The target was deoxyuridine 5'-triphosphate nucleotidohydrolase.

Target sequence: MQALMHMMNSGKSCSVLKFTRSSRDAYVPTKGSDQAAGFDLKSIEEVLVPARSKALINTGIKIELPFGCYGRIAARSGLALHHSIDIGAGVIDPDYRGIVQVLLFNHSDKVFRVRKGDRIAQLICEKIYLPELEEVSELQYSQRGENGFGSTGTN

Starting minibinder: QDDRIKFYDEVLELLIEILEEKKAKDGSSKFFDDDSGNSYIKVVDPDGKVYKLTKDDIEEIIELLQ

Modelled complex:
């Protein structure tokens, strides 16, 4: 009880994303603005990514996520729009301490060059619940029921 | 076959550009700043195979095409 309340009371102090660089060549994550959703992740390496294929890009960064968060590696809108770059997977569990790598899909018909220091993705710290899993024989009623994919609203 | 030829042609053009980029800059890029170690370009082919090309590898490839 006391430890839980202390953790909840210190929630503001847990809003820090800690990081280390695996070498001095790694780049510090940056925000484009104070209100940016994520930190720009930068490549430690030069990579040529084939057309219509993928590559794993090393950032040279290790992180410690704030308590109660997981990490989501998300696409940068400019790369997606102008270069057809997409991000695969992208879930970083709270206890992961390995090097952050970005799975980069190139949906274009041209080889894509990643330069050292290029901002290839963003890291968003997202709050999550980690509930216990319970199997039940039936679920409670809801208005949506088995309806999904916009069936209760517009297309 | 044609996709592989296109890939190799595009990679060759990029390797030439990268080497020229290095020659033109006063060393502001750190691409080849560690000649004793693992300074390389990572090239992934359409099958997902990874090649690590050093400056010397790139120069040899370009020289063979002259």
């Amino acid at each position: 009880m006391q430890a839980l309340m202390h953790m909840m009371n210190s929630g503001k102090s847990c809003s820090v994303l800690k990081f280390t660089r695996s070498s001095r060549d790694a780049y510090v994550p940056t925000k484009g603005s104070d209100q940016a959703a994520g930190f720009d992740l930068k490549s430690i390496e030069e990579v040529l990514v084939p057309a219509r294929s993928k590559a794993l890009i090393n950032t040279g960064i290790k992180i410690e996520l704030p308590f109660g968060c997981y990490g989501r590696i998300a696409a940068r809108s400019g790369l997606a729009l102008h270069h057809s770059i997409d991000i695969g997977a992208g879930v970083i569990d709270p206890d992961y301490r390995g090097i952050v790598q970005v799975l980069l899909f190139n949906h274009s018909d041209k080889v894509f060059r990643v330069r050292k220091g290029d901002r290839i993705a963003q890291l968003i710290c997202e709050k999550i619940y980690l509930p216990e899993l319970e199997e039940v024989s039936e679920l409670q009623y809801s208005q949506r029921g088995e309806n999904g994919f916009g069936s209760t609203g517009t297309n | 076959q044609d996709d592989r030829i296109k890939f190799y042609d595009e990679v060759l053009e990029l390797l030439i550009e990268i080497l020229e980029e290095k020659k033109a800059k006063d060393g502001s890029s750190k691409f080849f700043d560690d000649d004793s170690g693992n300074s390389y370009i990572k090239v992934v082919d359409p099958d997902g195979k990874v090649y690590k090309l050093t400056k010397d590898d790139i120069e040899e490839i370009i020289e063979l095409l002259q």

Nothing was measured in a lab, so every structure and outcome here is a computed prediction.

## Variant 1: positions 15, 44 and 45

We began with Leu15Tyr, Val44Leu and Asp45Phe, which ranked far lower than the starting binder, our first template. Leu15, in the binder's first helix, had only grazed target Leu48, and Asp45, in its first strand, had only grazed target Pro50. Val44 had done more, pairing its backbone with target Leu48 and resting against Pro50 and Ala55. The larger side chains may have crowded this area, but the variant could not be placed reliably.

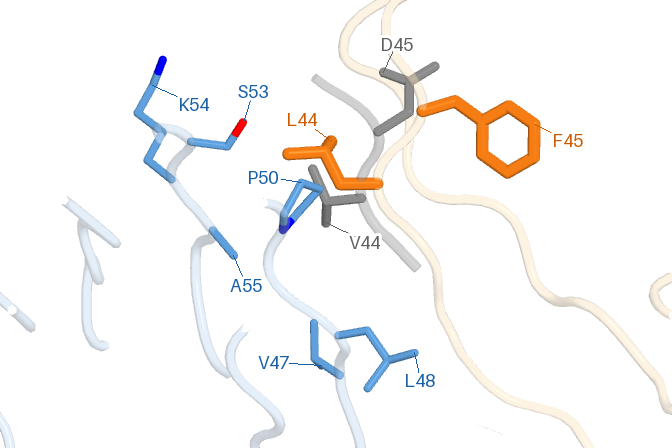
Val44Leu and Asp45Phe near target Leu48, Pro50 and Ala55, with old side chains gray, new ones orange and target residues blue. The close-ups each come from a single predicted structure, whose polar contacts are dashed; the text goes by what most predictions agree on, which may be fewer bonds.

## Variant 2: positions 30, 31 and 43

Lys30Tyr, Phe31Glu and Val43Asn were computed to be strongly unfavorable. In the template's loop, the Lys30 backbone had hydrogen-bonded to target Lys116 and Phe31 had leaned on target Glu46, while the strand's Val43 touched target Leu48. No dependable binding position emerged. Putting an acid beside an acid, and a polar group against a leucine, could both have hurt.

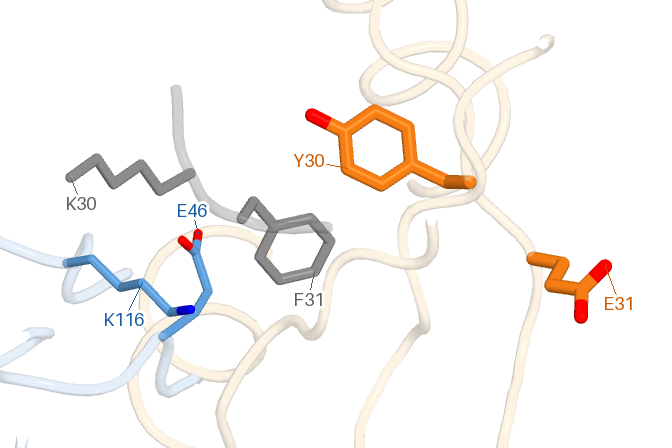
Lys30Tyr and Phe31Glu laid onto the template's pose, near target Glu46 and Lys116.

## Variant 3: positions 10, 18 and 44

With Glu10Asp, Ile18Met and Val44Leu, the modelled interface deteriorated sharply. On the binder's helix, Glu10 had hydrogen-bonded to the backbone of target Val111, which a shorter aspartate might not reach, and Ile18 had lain against target Arg113. The new placement was uncertain. Leu44 had appeared in another large setback, though again in company.

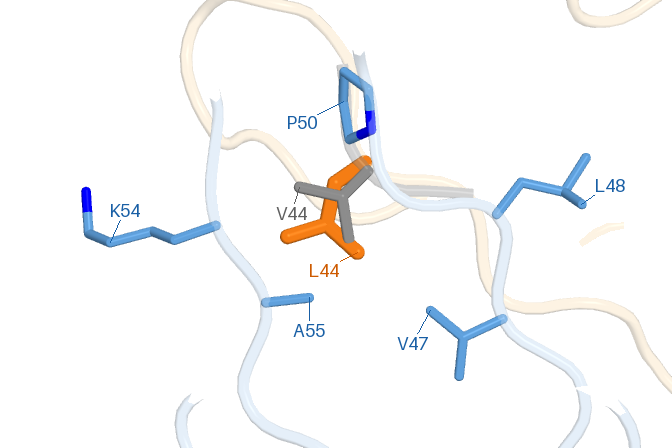
Val44Leu near target Leu48, Pro50 and Ala55.

## Variant 4: positions 15, 30 and 31

Leu15Met, Lys30Pro and Phe31Ile ranked higher and gave us a new template. Met15 made no consistent target contact and Pro30 only brushed target Lys116, but Ile31 kept the contact with target Glu46 and took over the backbone hydrogen bond to Lys116.

Nearby, binder Asp34 gained a salt bridge to Lys116, binder Ser36 met target Asp25, and binder Asp33 no longer sat close to that like charge. This suggested a better-seated loop, although the credit belonged to the three mutations jointly.

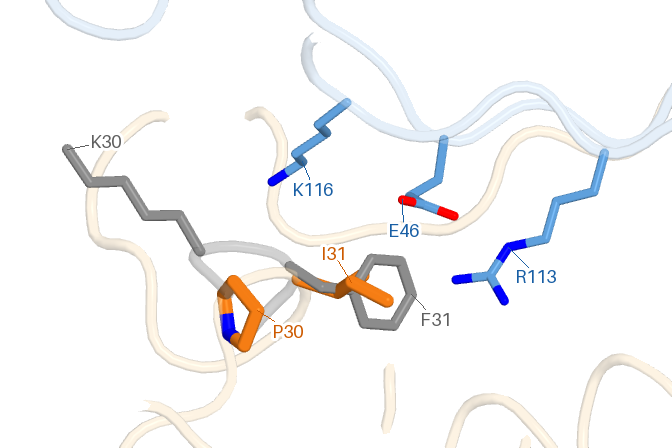
Phe31Ile and Lys30Pro near target Glu46, Arg113 and Lys116.

## Variant 5: position 31

Ile31Gln alone was predicted to diminish binding. Glutamine held on to neither target Glu46 nor Lys116, and binder Asp34, Ser36 and Asn38 lost contacts too. A branched, nonpolar side chain here apparently helped to seat the whole loop, so Ile31 stayed.

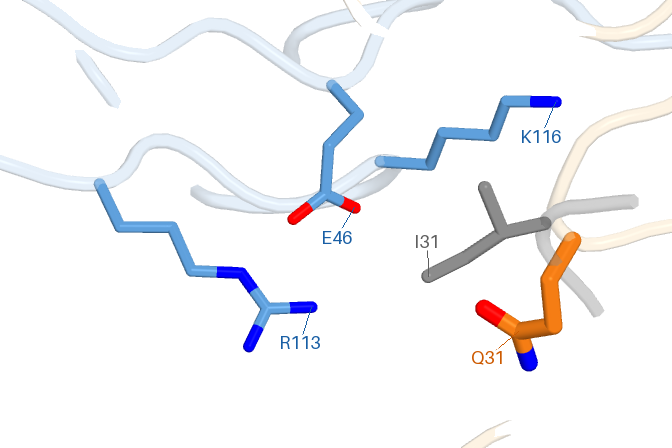
Ile31Gln near target Glu46, Arg113 and Lys116.

## Variant 6: positions 10, 30 and 31

Next came Glu10Met, Pro30Val and Ile31Glu, which ranked far below the template. The variant had no trustworthy placement. Methionine could not reproduce the glutamate's hydrogen bond to target Val111, valine lacked proline's rigidity, and Glu31 again brought negative charge toward target Glu46. Any of these might have contributed.

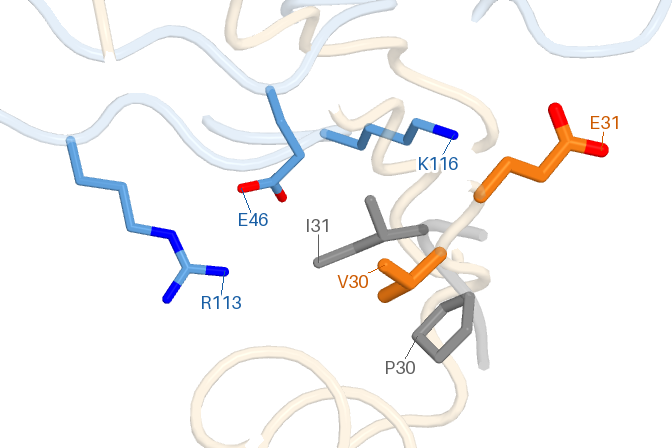
Ile31Glu and Pro30Val laid onto the template's pose, near target Glu46, Arg113 and Lys116.

## Variant 7: position 41

The modelled interface deteriorated greatly with Ile41Thr. This strand residue still touched target Leu48 and now also reached Glu46, yet binder Ile31 lost its hold on target Glu46 and Lys116, and the Asp34 salt bridge disappeared. Isoleucine's greater nonpolar bulk may have been supporting the neighboring loop.

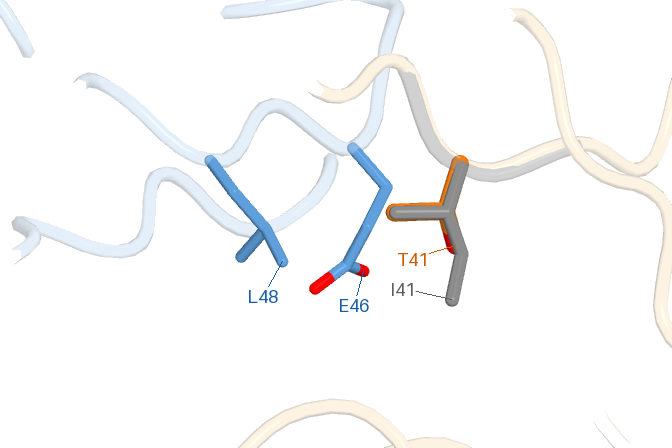
Ile41Thr beside target Glu46 and Leu48.

## Variant 8: positions 40 and 43

Tyr40Ile with Val43Ile was computed to be unfavorable. Tyr40, just before the binder's strand, had hydrogen-bonded to target Glu45, whereas isoleucine, with no hydroxyl, merely skimmed Glu46. Ile43 still met target Leu48, but the contacts of binder Ile31 and Ser36 were lost. The missing hydroxyl was a plausible cause, though it was not tested alone.

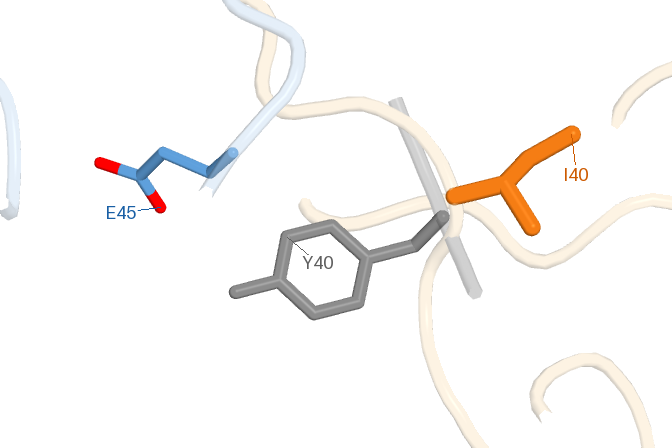
Tyr40Ile near target Glu45.

## Variant 9: positions 7 and 38

Phe7Trp and Asn38Tyr were predicted to boost binding, and both were carried forward. On the helix, Trp7 kept the contact with target Pro50 but gave up Val111. In the loop, Tyr38 retained the contact with target Ile44 and the backbone hydrogen bond to Lys116, while trading a hydrogen bond to Asp25 for packing against Glu45. Broader aromatic surfaces may have covered the target better, but the two effects could not be separated.

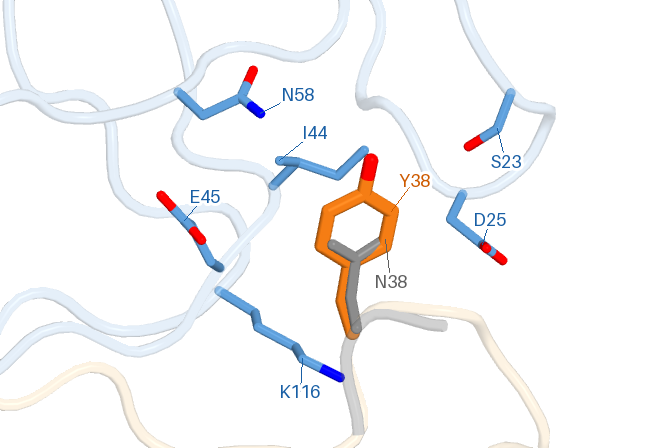
Asn38Tyr near target Asp25, Ile44, Glu45 and Lys116.

## Variant 10: positions 18, 40 and 43

Ile18Pro, Tyr40Leu and Val43Ile ranked much lower, leaving the template unchanged. No reliable arrangement of the complex was found. Proline lacks the backbone NH that a helix uses, so it may have distorted the stretch facing target Arg113, and Leu40 could not supply tyrosine's hydrogen bond to target Glu45.

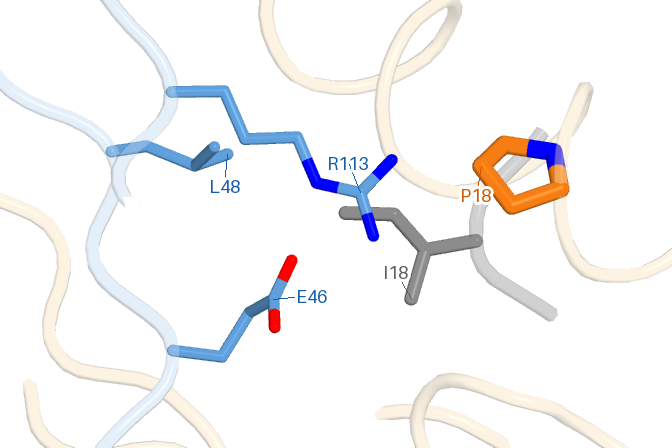
Ile18Pro laid onto the template's pose, near target Glu46, Leu48 and Arg113.

## Variant 11: position 38

Tyr38Arg made the modelled interface deteriorate. Arginine formed a salt bridge with target Asp25 and kept the contacts with Ile44 and Lys116, but it left Glu45, and binder Ile41 came away from target Leu48. An exposed charge pair, it seemed, did not make up for the fit of the tyrosine ring.

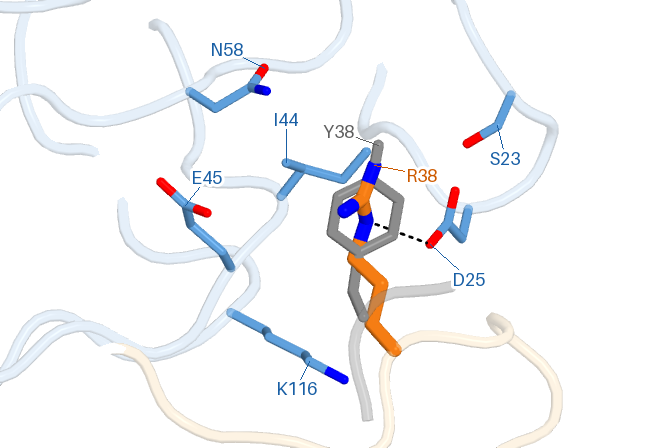
Tyr38Arg near target Asp25, Ile44, Glu45 and Lys116.

## Variant 12: positions 42 and 44

For Lys42Glu with Val44Ala, the predicted loss of binding was large. Lys42 had been central to the binder's strand, pairing its backbone with target Glu46 and Leu48, hydrogen-bonding to the Leu56 backbone, and forming a salt bridge with Glu45. Reversing its charge probably brought repulsion, while alanine offered less surface to target Pro50 and Ala55. The placement was too uncertain to confirm either idea.

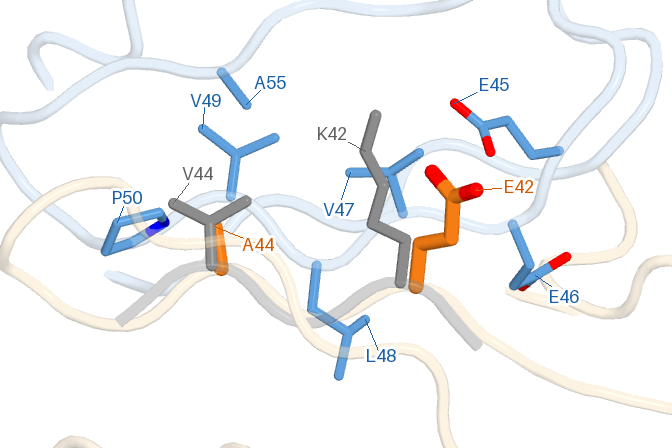
Lys42Glu and Val44Ala laid onto the template's pose, near target Glu45, Leu48, Pro50 and Ala55.

## Variant 13: position 44

Val44Thr by itself was computed to be highly unfavorable. Threonine still touched target Pro50, but the Ala55 contact and the backbone pairing with Leu48 were gone. Because threonine has nearly the shape of valine, the likely problem was a hydroxyl in a nonpolar spot.

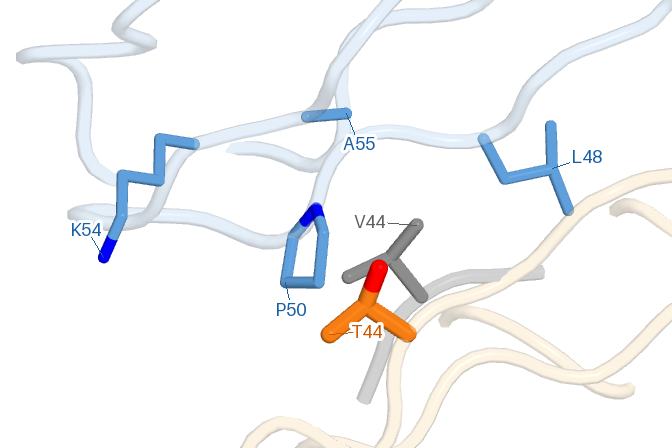
Val44Thr near target Leu48, Pro50 and Ala55.

## Variant 14: positions 10 and 38

The pair Glu10Pro and Tyr38Trp ranked far lower. Pro10 touched target Val111 without the hydrogen bond, and binder Lys6 lost its bond to the target Asp109 backbone, consistent with a disturbed helix. Trp38 found no lasting contact, and binder Asp34 and Ser36 also let go. Tryptophan may have been too bulky for the tyrosine's place.

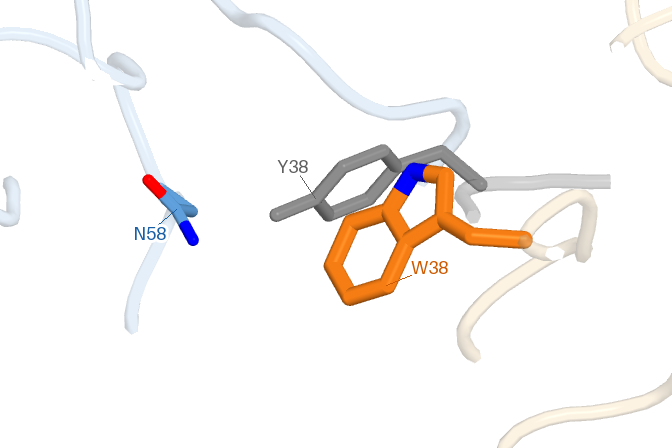
Tyr38Trp near target Asn58, with the old binder laid onto the new pose.

## Variant 15: positions 34 and 45

Asp34Glu and Asp45Leu were predicted to diminish binding. Despite carrying the same charge, Glu34 did not keep the salt bridge to target Lys116, and Leu45 was as marginal to target Pro50 as aspartate had been. Binder Ser36 gained a hydrogen bond to target Asp25, but Lys6 lost its bond to target Asp109. The contacts pointed to no single cause.

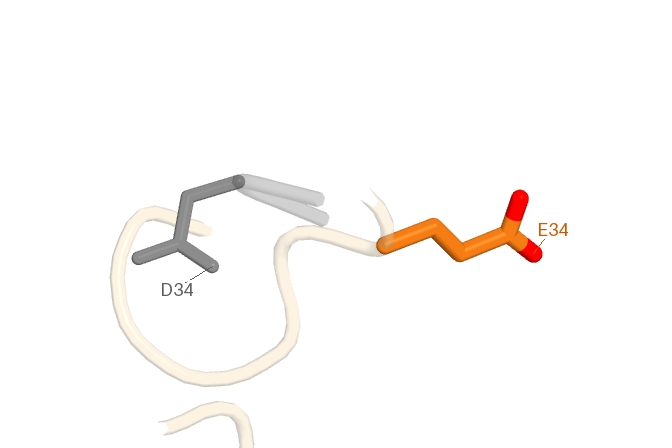
Asp34Glu with the old binder laid onto the new pose, and no target residue close enough to be drawn.

## Variant 16: positions 11 and 18

Under Val11Ile and Ile18Gln, the modelled interface deteriorated severely. Val11 had been at the fringe of target Leu48 and Val111, and Ile18 had rested on target Arg113. Extra bulk at one helix position or polarity at the other may have upset the fit, but the variant's placement was too doubtful to tell.

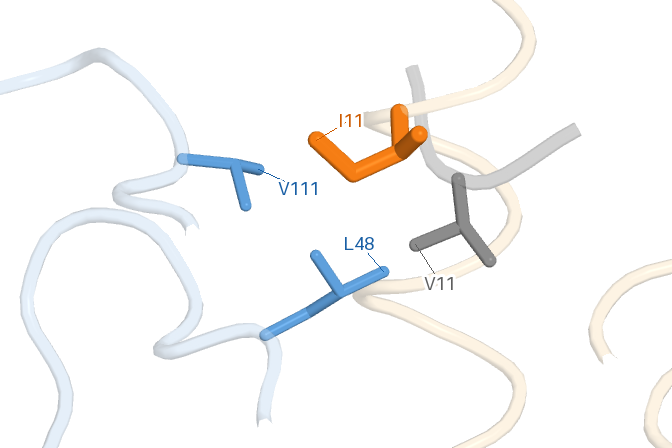
Val11Ile near target Leu48 and Val111.

## Variant 17: position 21

Glu21Pro ranked far beneath the template. Just past the binder's helix, Glu21 had formed salt bridges with target Arg113 and Arg115, and proline made no stable contact in their place. Binder Asp34, Ser36 and Tyr38 lost contacts as well. Both the missing charge and the constrained backbone could have mattered.

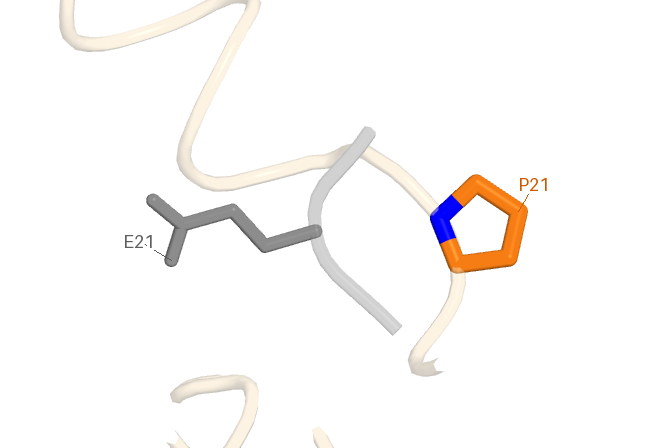
Glu21Pro with the old binder laid onto the new pose, and no target residue close enough to be drawn.

## Variant 18: position 37

Gly37Glu was computed to be favorable and was kept. Glycine had hardly reached target Asp25, whereas Glu37 hydrogen-bonded to target Ser23 and, through its backbone, to Asp25. Binder Asp35 gained a backbone hydrogen bond to target Arg24, and Ser36 now hydrogen-bonded to Asp25. This network apparently outweighed both the like charge near Asp25 and the loss of binder Asp34's salt bridge to target Lys116.

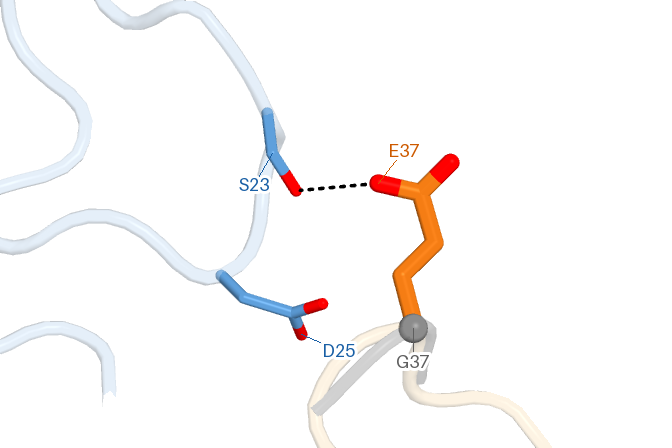
Gly37Glu beside target Ser23 and Asp25.

## What the predictions favored

The best design carried Phe7Trp, Leu15Met, Lys30Pro, Phe31Ile, Gly37Glu and Asn38Tyr. It ranked far higher than the start, and its interface was predicted with confidence.

Final sequence: QDDRIKWYDEVLELMIEILEEKKAKDGSSPIFDDDSEYSYIKVVDPDGKVYKLTKDDIEEIIELLQ

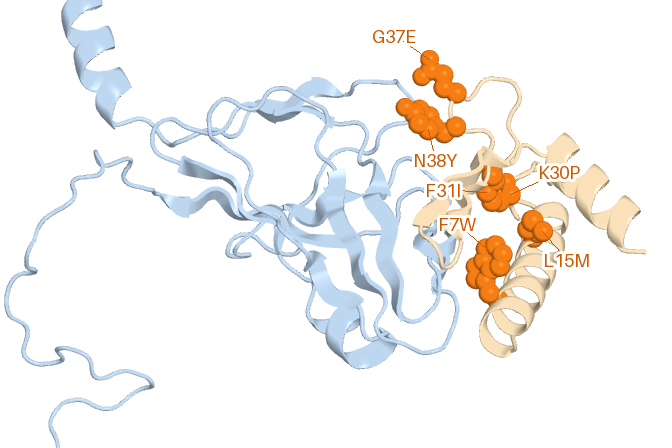
The final complex, with the target pale blue, the binder pale orange and side chains that differ from the start as orange spheres.

The predictions favored a binder strand paired with the target's backbone at Glu46 and Leu48. That strand worked best with nonpolar, branched residues at 41, 43 and 44, and with Lys42 opposite target Glu45. Alongside it, the binder's helix laid Trp7 on target Pro50, Leu14 on Leu48 and Val111, and Ile18 on Arg113. Binder Lys6 and Glu10 hydrogen-bonded to the target's backbone, and acidic Glu21 met target Arg113 and Arg115.

In the binder's loop, the predictions favored nonpolar Ile31 against target Glu46, tyrosines at 38 and 40 around target Ile44 and Glu45, and hydrogen bonds from positions 35 to 37 to the target's Ser23–Asp25 stretch.

The clearest things to avoid, each tested alone, were glutamine at binder position 31, threonine at 41 or 44, arginine at 38 and proline at 21. Combined mutations gave less certain warnings against helix prolines, losing the Tyr40 hydroxyl, reversing the charge at 42 and resizing Val44.